The target is a DUF4258 domain-containing protein from Betaproteobacteria.

Target sequence: MSSYKSLSDFEVLQDVRALVRRNRIRFTVHAEERMAERGFDRSQVRDCLSSGFFVERPSLPNRNGVVEYKFNMQAVIDGDTMQVVASLRPDENVVVITVIDSN

Starting binder sequence: DKLKKVVKAAKKHIKTFIKYIKTNKIEDPKDLEEIKEIFKYFDEQMERALKKDSEKILNILKKSLYNLMEQLAEEKKSKKLLKIVKEFKQ

Predicted complex (target, then binder):
Amino acid sequence: MSSYKSLSDFEVLQDVRALVRRNRIRFTVHAEERMAERGFDRSQVRDCLSSGFFVERPSLPNRNGVVEYKFNMQAVIDGDTMQVVASLRPDENVVVITVIDSN
Amino acid sequence: DKLKKVVKAAKKHIKTFIKYIKTNKIEDPKDLEEIKEIFKYFDEQMERALKKDSEKILNILKKSLYNLMEQLAEEKKSKKLLKIVKEFKQ
């Protein structure tokens, strides 16, 4: 069975930026809890996803038929270093899974 | 100082990379502008990392930068651009 071509890291980054700009972003309950614990709000997470860069190359989990890229994006936002762990469904949405204070 | 030299070199490498793509028409103008926008964010994040005096943050940014450049060179099947990027990494 043929599959779609995988996205390069550059294409994943571009799609994340485009989806955040279109407000196609969702937060899990776990992500909201971690944001509250670490003092990050949704605006800061959006800033990280708009201006940050991957810590390591996005991974494509081996799952049945679902195209979903997992990534860890880092940025300096408001003087603090943060990492956003999220998943991308291409041209659909970004789901924020958790946030890490990486100072 | 050391971190300022790292940032200066990375900015020079971005300029060289973009000039090569433009000169050799590797990307059409619309796609080139998208690439420039992404590298503008690299500049901003490198300056923020410099302000924090953080070698750790700068190293992550450098690795991400050169990985993205290499992938683009590979996608466009440009052996010369790939060689240029590998020289950036020493």

All structures and binding outcomes here were predicted, with no experimental measurements behind them.

The first design carried Ser64Asp in the binder's third helix, where serine had only grazed the target's Phe53 and Phe54. Introducing this swap sharply lowered the predicted affinity. No reliable bound arrangement emerged, perhaps because a larger, charged side chain was hard to accommodate beside two aromatic residues. The starting binder remained the baseline.

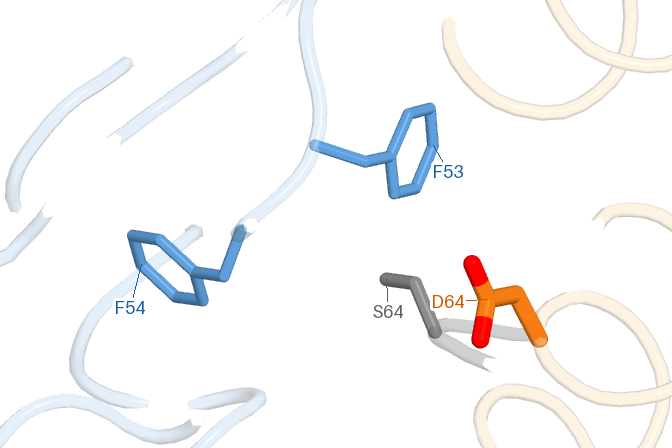
Ser64Asp beside the target's Phe53 and Phe54, with the old side chain in gray, the new one in orange and target residues in blue. Each close-up shows one of several predicted models, with close polar atoms joined by dashes; the discussion ignores those that don't recur across predictions.

The next design combined Gln45Arg in the second helix with Ile60Met in the third. Gln45 had rested against the target's Phe53 and Ala75 and hydrogen-bonded to its Val76 backbone, while Ile60 had touched its Val55 and Gln74. Compared with the baseline, the pair was predicted to reduce affinity greatly. The binder could not be placed with confidence. Arginine may have been too long to reproduce glutamine's backbone bond, although either swap could have been responsible.

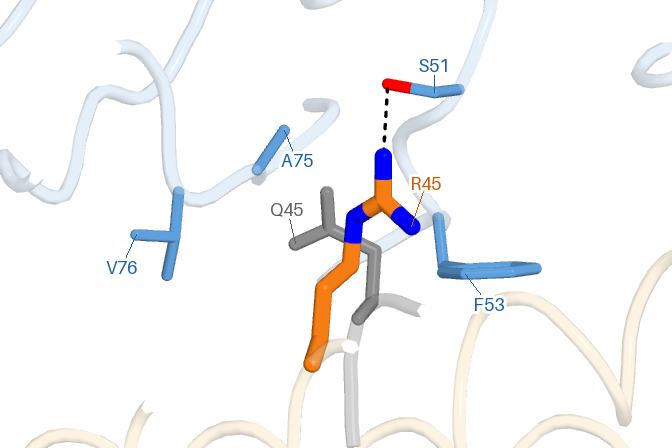
Gln45Arg with the target's Ser51, Phe53, Ala75 and Val76.

Leu68Tyr and Glu75His both altered the third helix. Leu68 had lain against the target's Asp9, Phe10 and Phe53, and Glu75 had sat near the like charge of its Glu11. Given these swaps, the binder was expected to bind much worse. Its position on the target became uncertain. Any relief of charge repulsion may have been outweighed by crowding from the tyrosine ring, but the two effects were not separated.

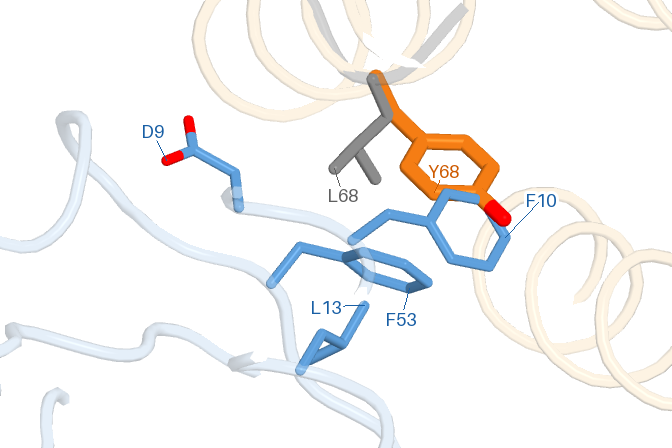
Leu68Tyr, overlaid on the earlier design's pose, with the target's Asp9, Phe10, Leu13 and Phe53.

Ile35Arg replaced a second-helix residue that had leaned on the target's Phe10. The variant showed greatly reduced binding in the prediction. It yielded no trustworthy complex, which suggested that this spot beside the aromatic ring suited a compact hydrophobic group better than a long, charged one.

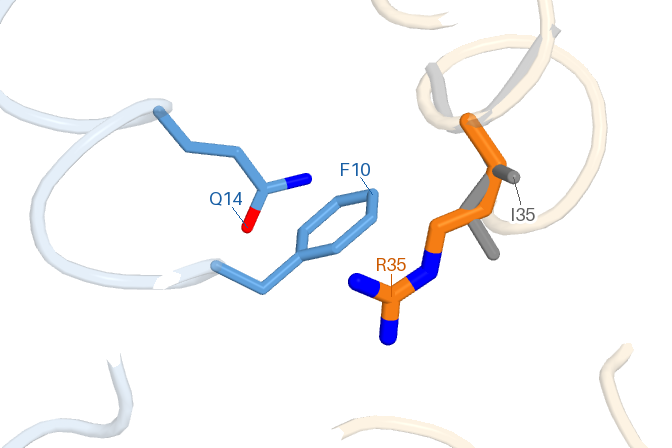
Ile35Arg, overlaid on the earlier design's pose, with the target's Phe10 and Gln14.

Gln71Ser shortened a third-helix residue that had touched the target's Asp9 and hydrogen-bonded to both its side chain and its backbone. Introducing it raised the predicted affinity by a wide margin, and this design became the baseline. Serine gave up the side-chain bond but kept the backbone bond and the packing. Elsewhere, the binder's Ser64 gained a hydrogen bond to the target's Phe54 backbone, Lys52 gained one to the target's Asn103, and Leu68 reached the target's Leu13, while Leu61 lost touch with the target's Phe53. The shorter side chain probably let the helix settle more snugly.

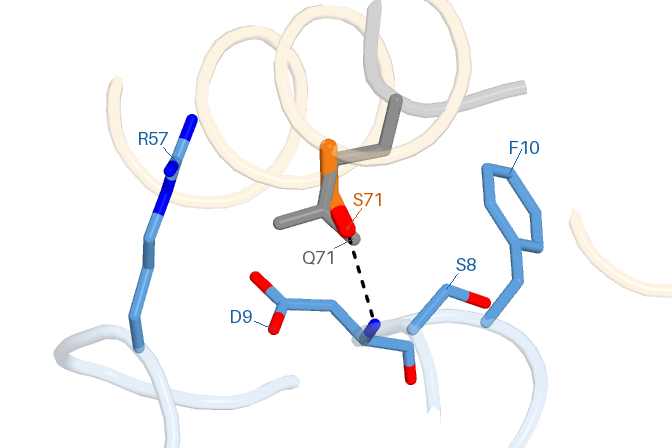
Gln71Ser with the target's Ser8, Asp9, Phe10 and Arg57.

Tyr41Asp and Phe42Tyr in the second helix came together with Ile57Met in the third. Tyr41 had touched the target's Ser51 and Phe53, Phe42 its Phe53, and Ile57 its Val76 and Thr81. Against the baseline, the combination was predicted to enhance affinity, and all three swaps were carried forward. Asp41 stayed against Ser51 and formed a salt bridge with the target's Arg17, Tyr42 remained on Phe53, and Met57 spread across Phe53, Ala75 and Val76. The binder's Glu37 also paired with the target's Arg21. Flexible methionine may have fitted the hydrophobic patch better, but no single swap could be credited.

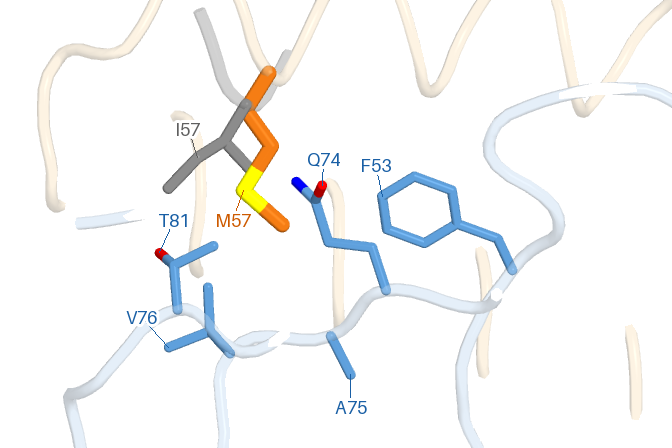
Ile57Met with the target's Phe53, Gln74, Ala75, Val76 and Thr81.

Another design combined Ile38Val, Asp41Ala and Ser64Thr. In the baseline, Ile38 had touched the target's Phe10 and Arg17, Asp41 had met its Arg17 and Ser51, and Ser64 had lain against its Phe53 while bonding to the Phe54 backbone. With these swaps, the binder was expected to bind far worse. Val38 retained only Phe10, Ala41 hardly reached the target, and Thr64 shifted to the target's Val55 without the backbone bond. The binder's Glu37 also lost its salt bridge. Thinner packing or a branched side chain at position 64 could have accounted for the drop.

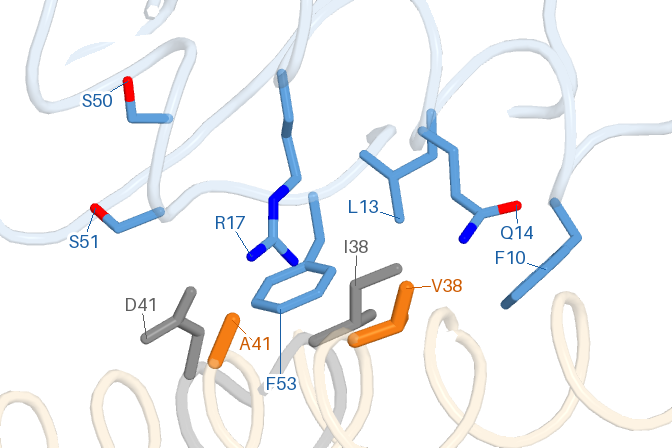
Ile38Val and Asp41Ala with target residues including Phe10, Arg17, Ser51 and Phe53.

Ser64Asn changed only the serine that sat against the target's Phe53 and bonded to its Phe54 backbone. This variant showed much weaker predicted binding. Asparagine nevertheless kept the bond and touched both phenylalanines, and the only loss elsewhere was between the binder's Ile60 and the target's Val55. The contacts did little to explain so large a drop. Since neutral asparagine fared badly just as aspartate had, size seemed a likelier problem than charge alone.

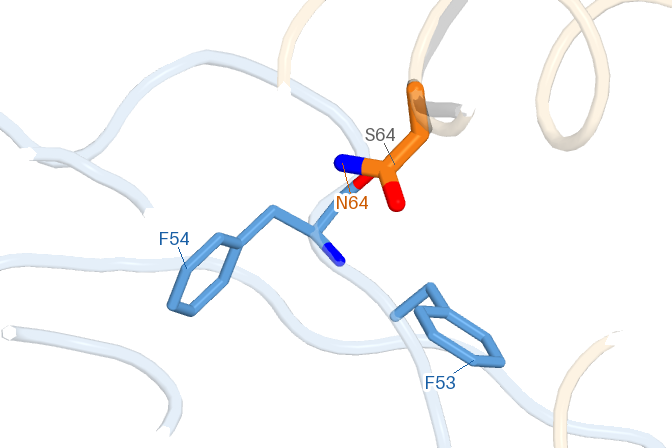
Ser64Asn with the target's Phe53 and Phe54.

Glu34Ile, Glu37Phe and Arg48Asn all lay along the second helix. Glu34 had hydrogen-bonded to the target's Gln14, Glu37 had paired with its Arg21, and Arg48 had touched its Val76 and bonded to that residue's backbone. Introducing the three swaps lowered the predicted affinity steeply. Ile34 and Asn48 kept only their packing, and Phe37 merely brushed the target's Arg17. The binder's Met57 also left the target's Phe53, and Ser71 lost a bond to the target's Phe10 backbone. Placing two hydrophobic groups at a polar edge may have been costly, though no individual cause could be assigned.

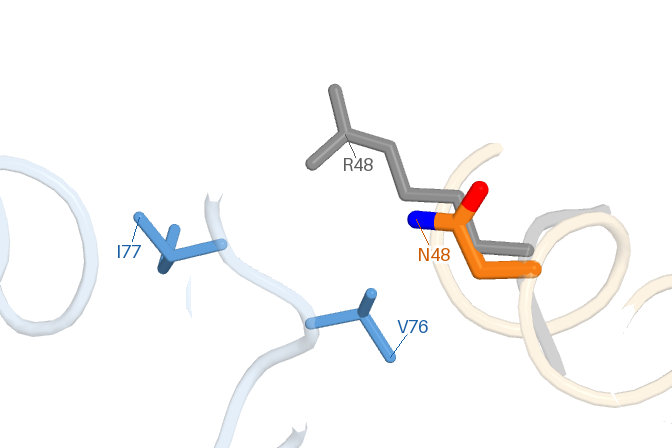
Arg48Asn with the target's Val76 and Ile77.

Ile38Trp, Gln45Arg and Ser64Ile were then applied together. Ile38 had contacted the target's Phe10 and Arg17, while Gln45 and Ser64 had each touched its Phe53 and bonded to its backbone, at Val76 and Phe54 respectively. Relative to the baseline, this design was predicted to reduce affinity severely. No dependable binding geometry was found. Every swap added bulk, and isoleucine could not supply serine's side-chain hydrogen bond, so crowding and lost bonding were both plausible.

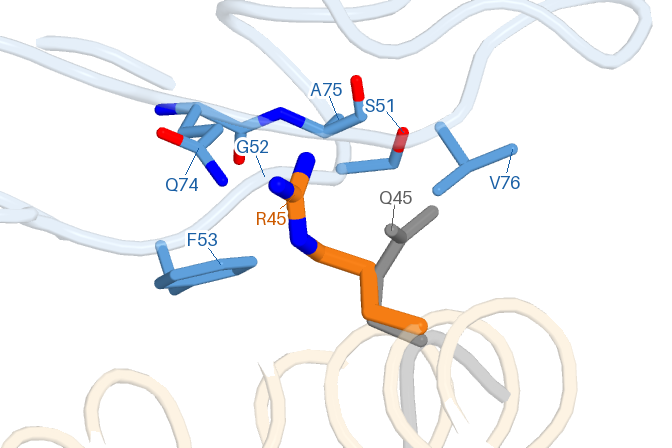
Gln45Arg, overlaid on the earlier design's pose, with target residues including Phe53, Gln74, Ala75 and Val76.

Lys63Asn altered a third-helix residue that had made no lasting contact with the target. With this swap, the binder was expected to bind about as before, and the baseline stayed. Asparagine made no lasting contact either, so the lysine's charge apparently mattered little to the interface.

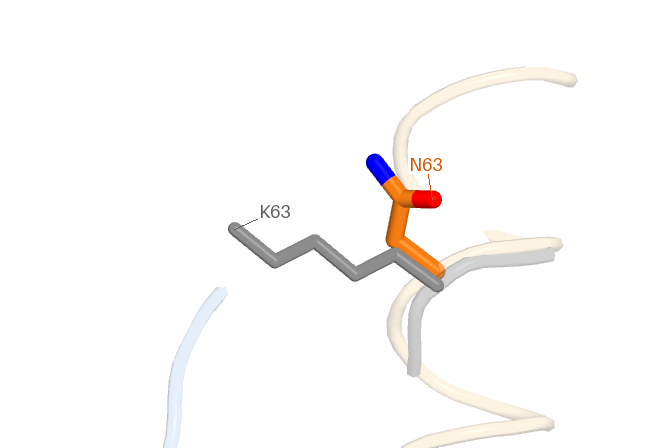
Lys63Asn, with no target residue near enough to be drawn.

Asp41Glu and Met57Phe formed the next design. Asp41 had engaged the target's Arg17 and Ser51, and Met57 had covered its Phe53, Ala75 and Val76. The variant showed essentially unchanged predicted binding and was not adopted. Glu41 kept the salt bridge and touched Phe53, while Phe57 lay on the target's Gln74, Ala75 and Val76. The binder's Glu34 and Glu37 lost their polar links, but Ile38 and Leu68 gained contact with the target's Phe53. Both swaps preserved the general chemistry of their positions, and the gains and losses may have balanced.

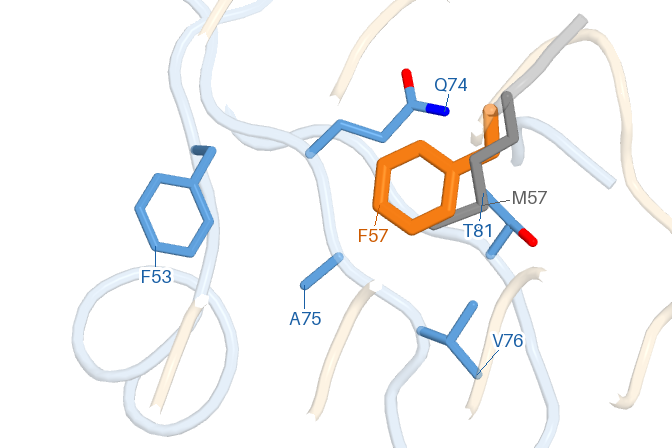
Met57Phe with the target's Phe53, Gln74, Ala75, Val76 and Thr81.

Tyr42Val removed the binder's aromatic ring that had rested on the target's Phe53. Introducing it lowered the predicted affinity. Valine still touched Phe53, and the binder's Ile38 and Asp41 gained contact with that residue, but Met57 and Ile60 lost theirs. A small branched side chain probably covered Phe53 less well than a ring and disturbed the packing around it.

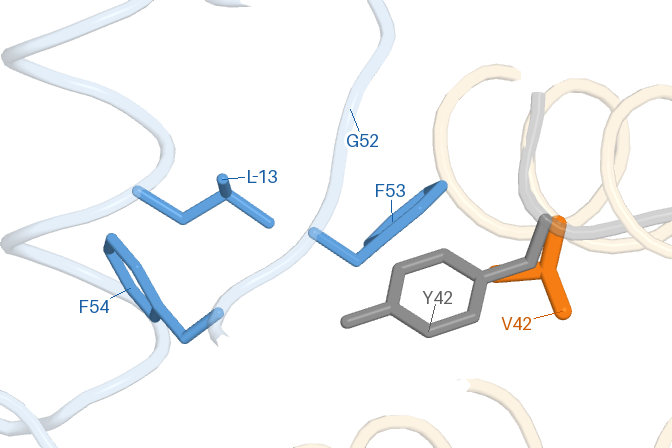
Tyr42Val with the target's Leu13, Gly52, Phe53 and Phe54.

Arg48Ala trimmed the binder's arginine that had lain along the target's Val76 and bonded to its backbone. Compared with the baseline, it was predicted to preserve affinity, and the arginine was retained. Alanine still touched Val76, and nothing else shifted. The hydrogen bond therefore seemed dispensable, making its loss alone an unlikely explanation for the earlier design containing Arg48Asn.

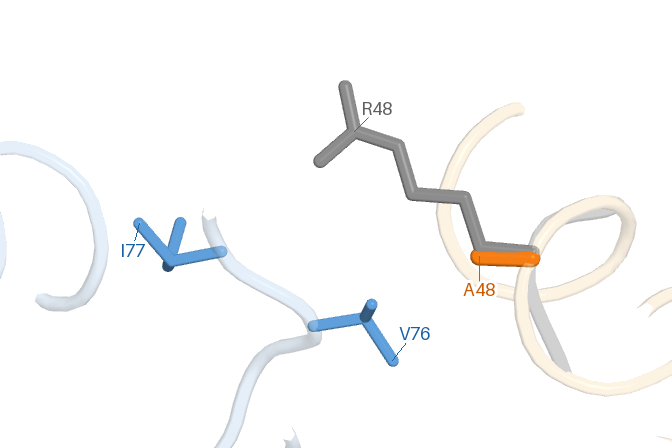
Arg48Ala with the target's Val76 and Ile77.

Asp41Lys reversed the charge of the binder residue that had paired with the target's Arg17 and touched its Ser51. Given this swap, the binder was expected to bind much the same, so the baseline stood. Lysine kept the Ser51 contact, but the salt bridges to the target's Arg17 and Arg21 disappeared, as did the bond to its Gln14. The binder's Phe39 gained contact with the target's Phe10, and Ser71 bonded to the target's Ser8. Either these additions compensated, or the salt bridges had contributed little, as is common near solvent.

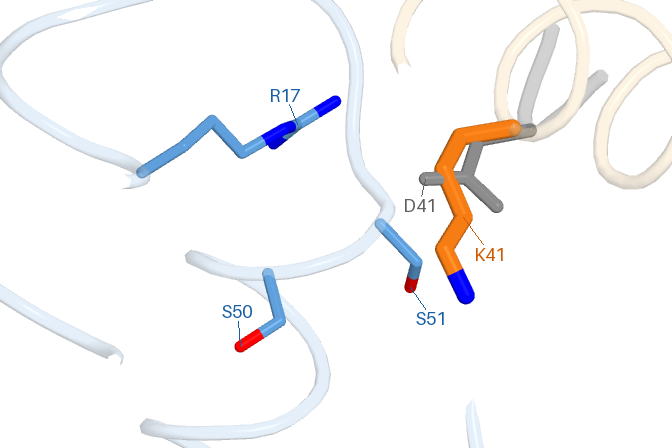
Asp41Lys with the target's Arg17, Ser50 and Ser51.

Ile35Val and Leu68Ile changed two binder residues that had both touched the target's Phe10, with Leu68 also reaching its Leu13. The variant showed improved predicted binding and became the baseline. Val35 stayed on Phe10, while Ile68 contacted the target's Asp9, Phe10, Leu13 and Phe54. The binder's Ser71 gained a hydrogen bond to the target's Ser8. Modest reshaping that preserved hydrophobic character apparently improved the fit, although neither swap was tested alone.

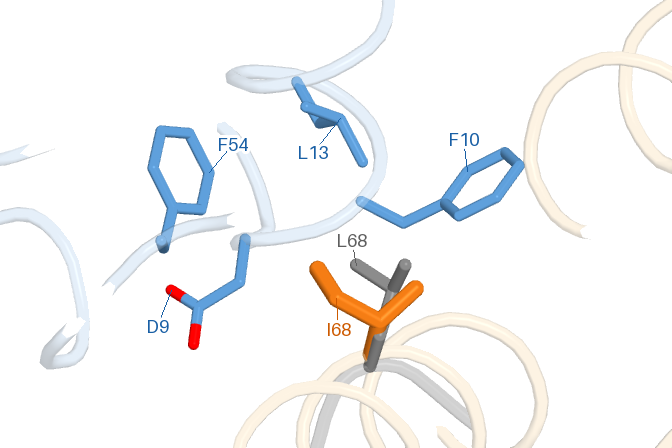
Leu68Ile with the target's Asp9, Phe10, Leu13 and Phe54.

Asn67Trp enlarged a third-helix residue that had only skimmed the target's Arg57. Introducing it kept the predicted affinity about level, and it was not carried forward. Tryptophan lay across the target's Val55, Glu56 and Arg57, and the binder's Glu70 formed a salt bridge with Arg57. The extra contacts brought no evident benefit, possibly because this largely charged surface offered little hydrophobic area to bury.

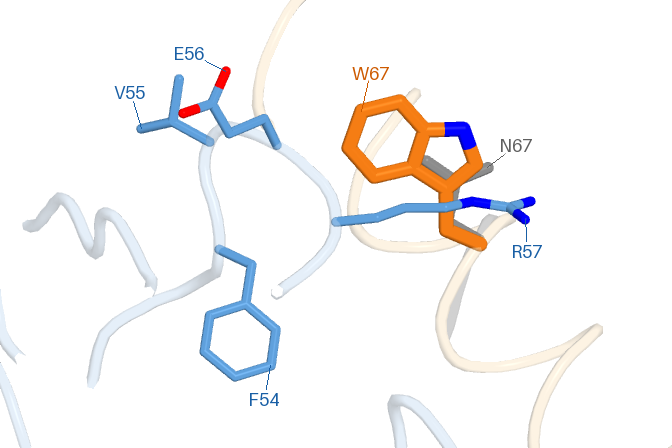
Asn67Trp with the target's Phe54, Val55, Glu56 and Arg57.

The best design overall carried Ile35Val, Tyr41Asp, Phe42Tyr, Ile57Met, Leu68Ile and Gln71Ser. It was predicted to bind far better than the starting binder, with a confidently modelled interface.

Final binder sequence: DKLKKVVKAAKKHIKTFIKYIKTNKIEDPKDLEEVKEIFKDYDEQMERALKKDSEKMLNILKKSLYNIMESLAEEKKSKKLLKIVKEFKQ

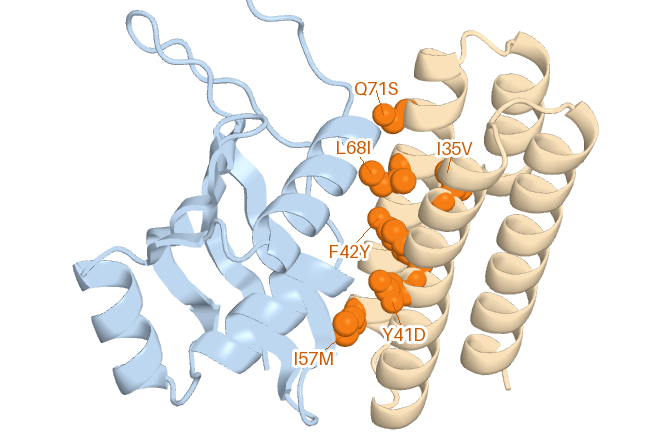
The final complex, with the target in pale blue, the binder in pale orange and side chains that differ from the start as orange spheres.

Taken together, the predictions favored close hydrophobic packing around the target's Phe10 and Phe53. At Phe10, they favored aliphatic side chains in the binder: Val35, Ile38, Ile68 and Leu72. At Phe53, they favored an aromatic ring at binder position 42, supported by Ile60, Leu61 and a sizeable hydrophobic residue at position 57 that also covered the target's Ala75 and Val76.

The favored polar residues in the binder reached the target's backbone: Ser71 at Asp9 and Phe10, Ser64 at Phe54, and Gln45 at Val76. Keeping both serines small appeared important, whereas the case for Gln45 rested only on combined swaps. Binder positions 41, 48, 63 and 67 tolerated substantial changes, and extra salt bridges were no guarantee of a predicted gain. The predictions argued against arginine at binder position 35, valine at 42 and anything larger than serine at 64. Less certainly, they also disfavored arginine at 45, bulky rings at 38 or 68, and hydrophobic replacements for Glu34 and Glu37.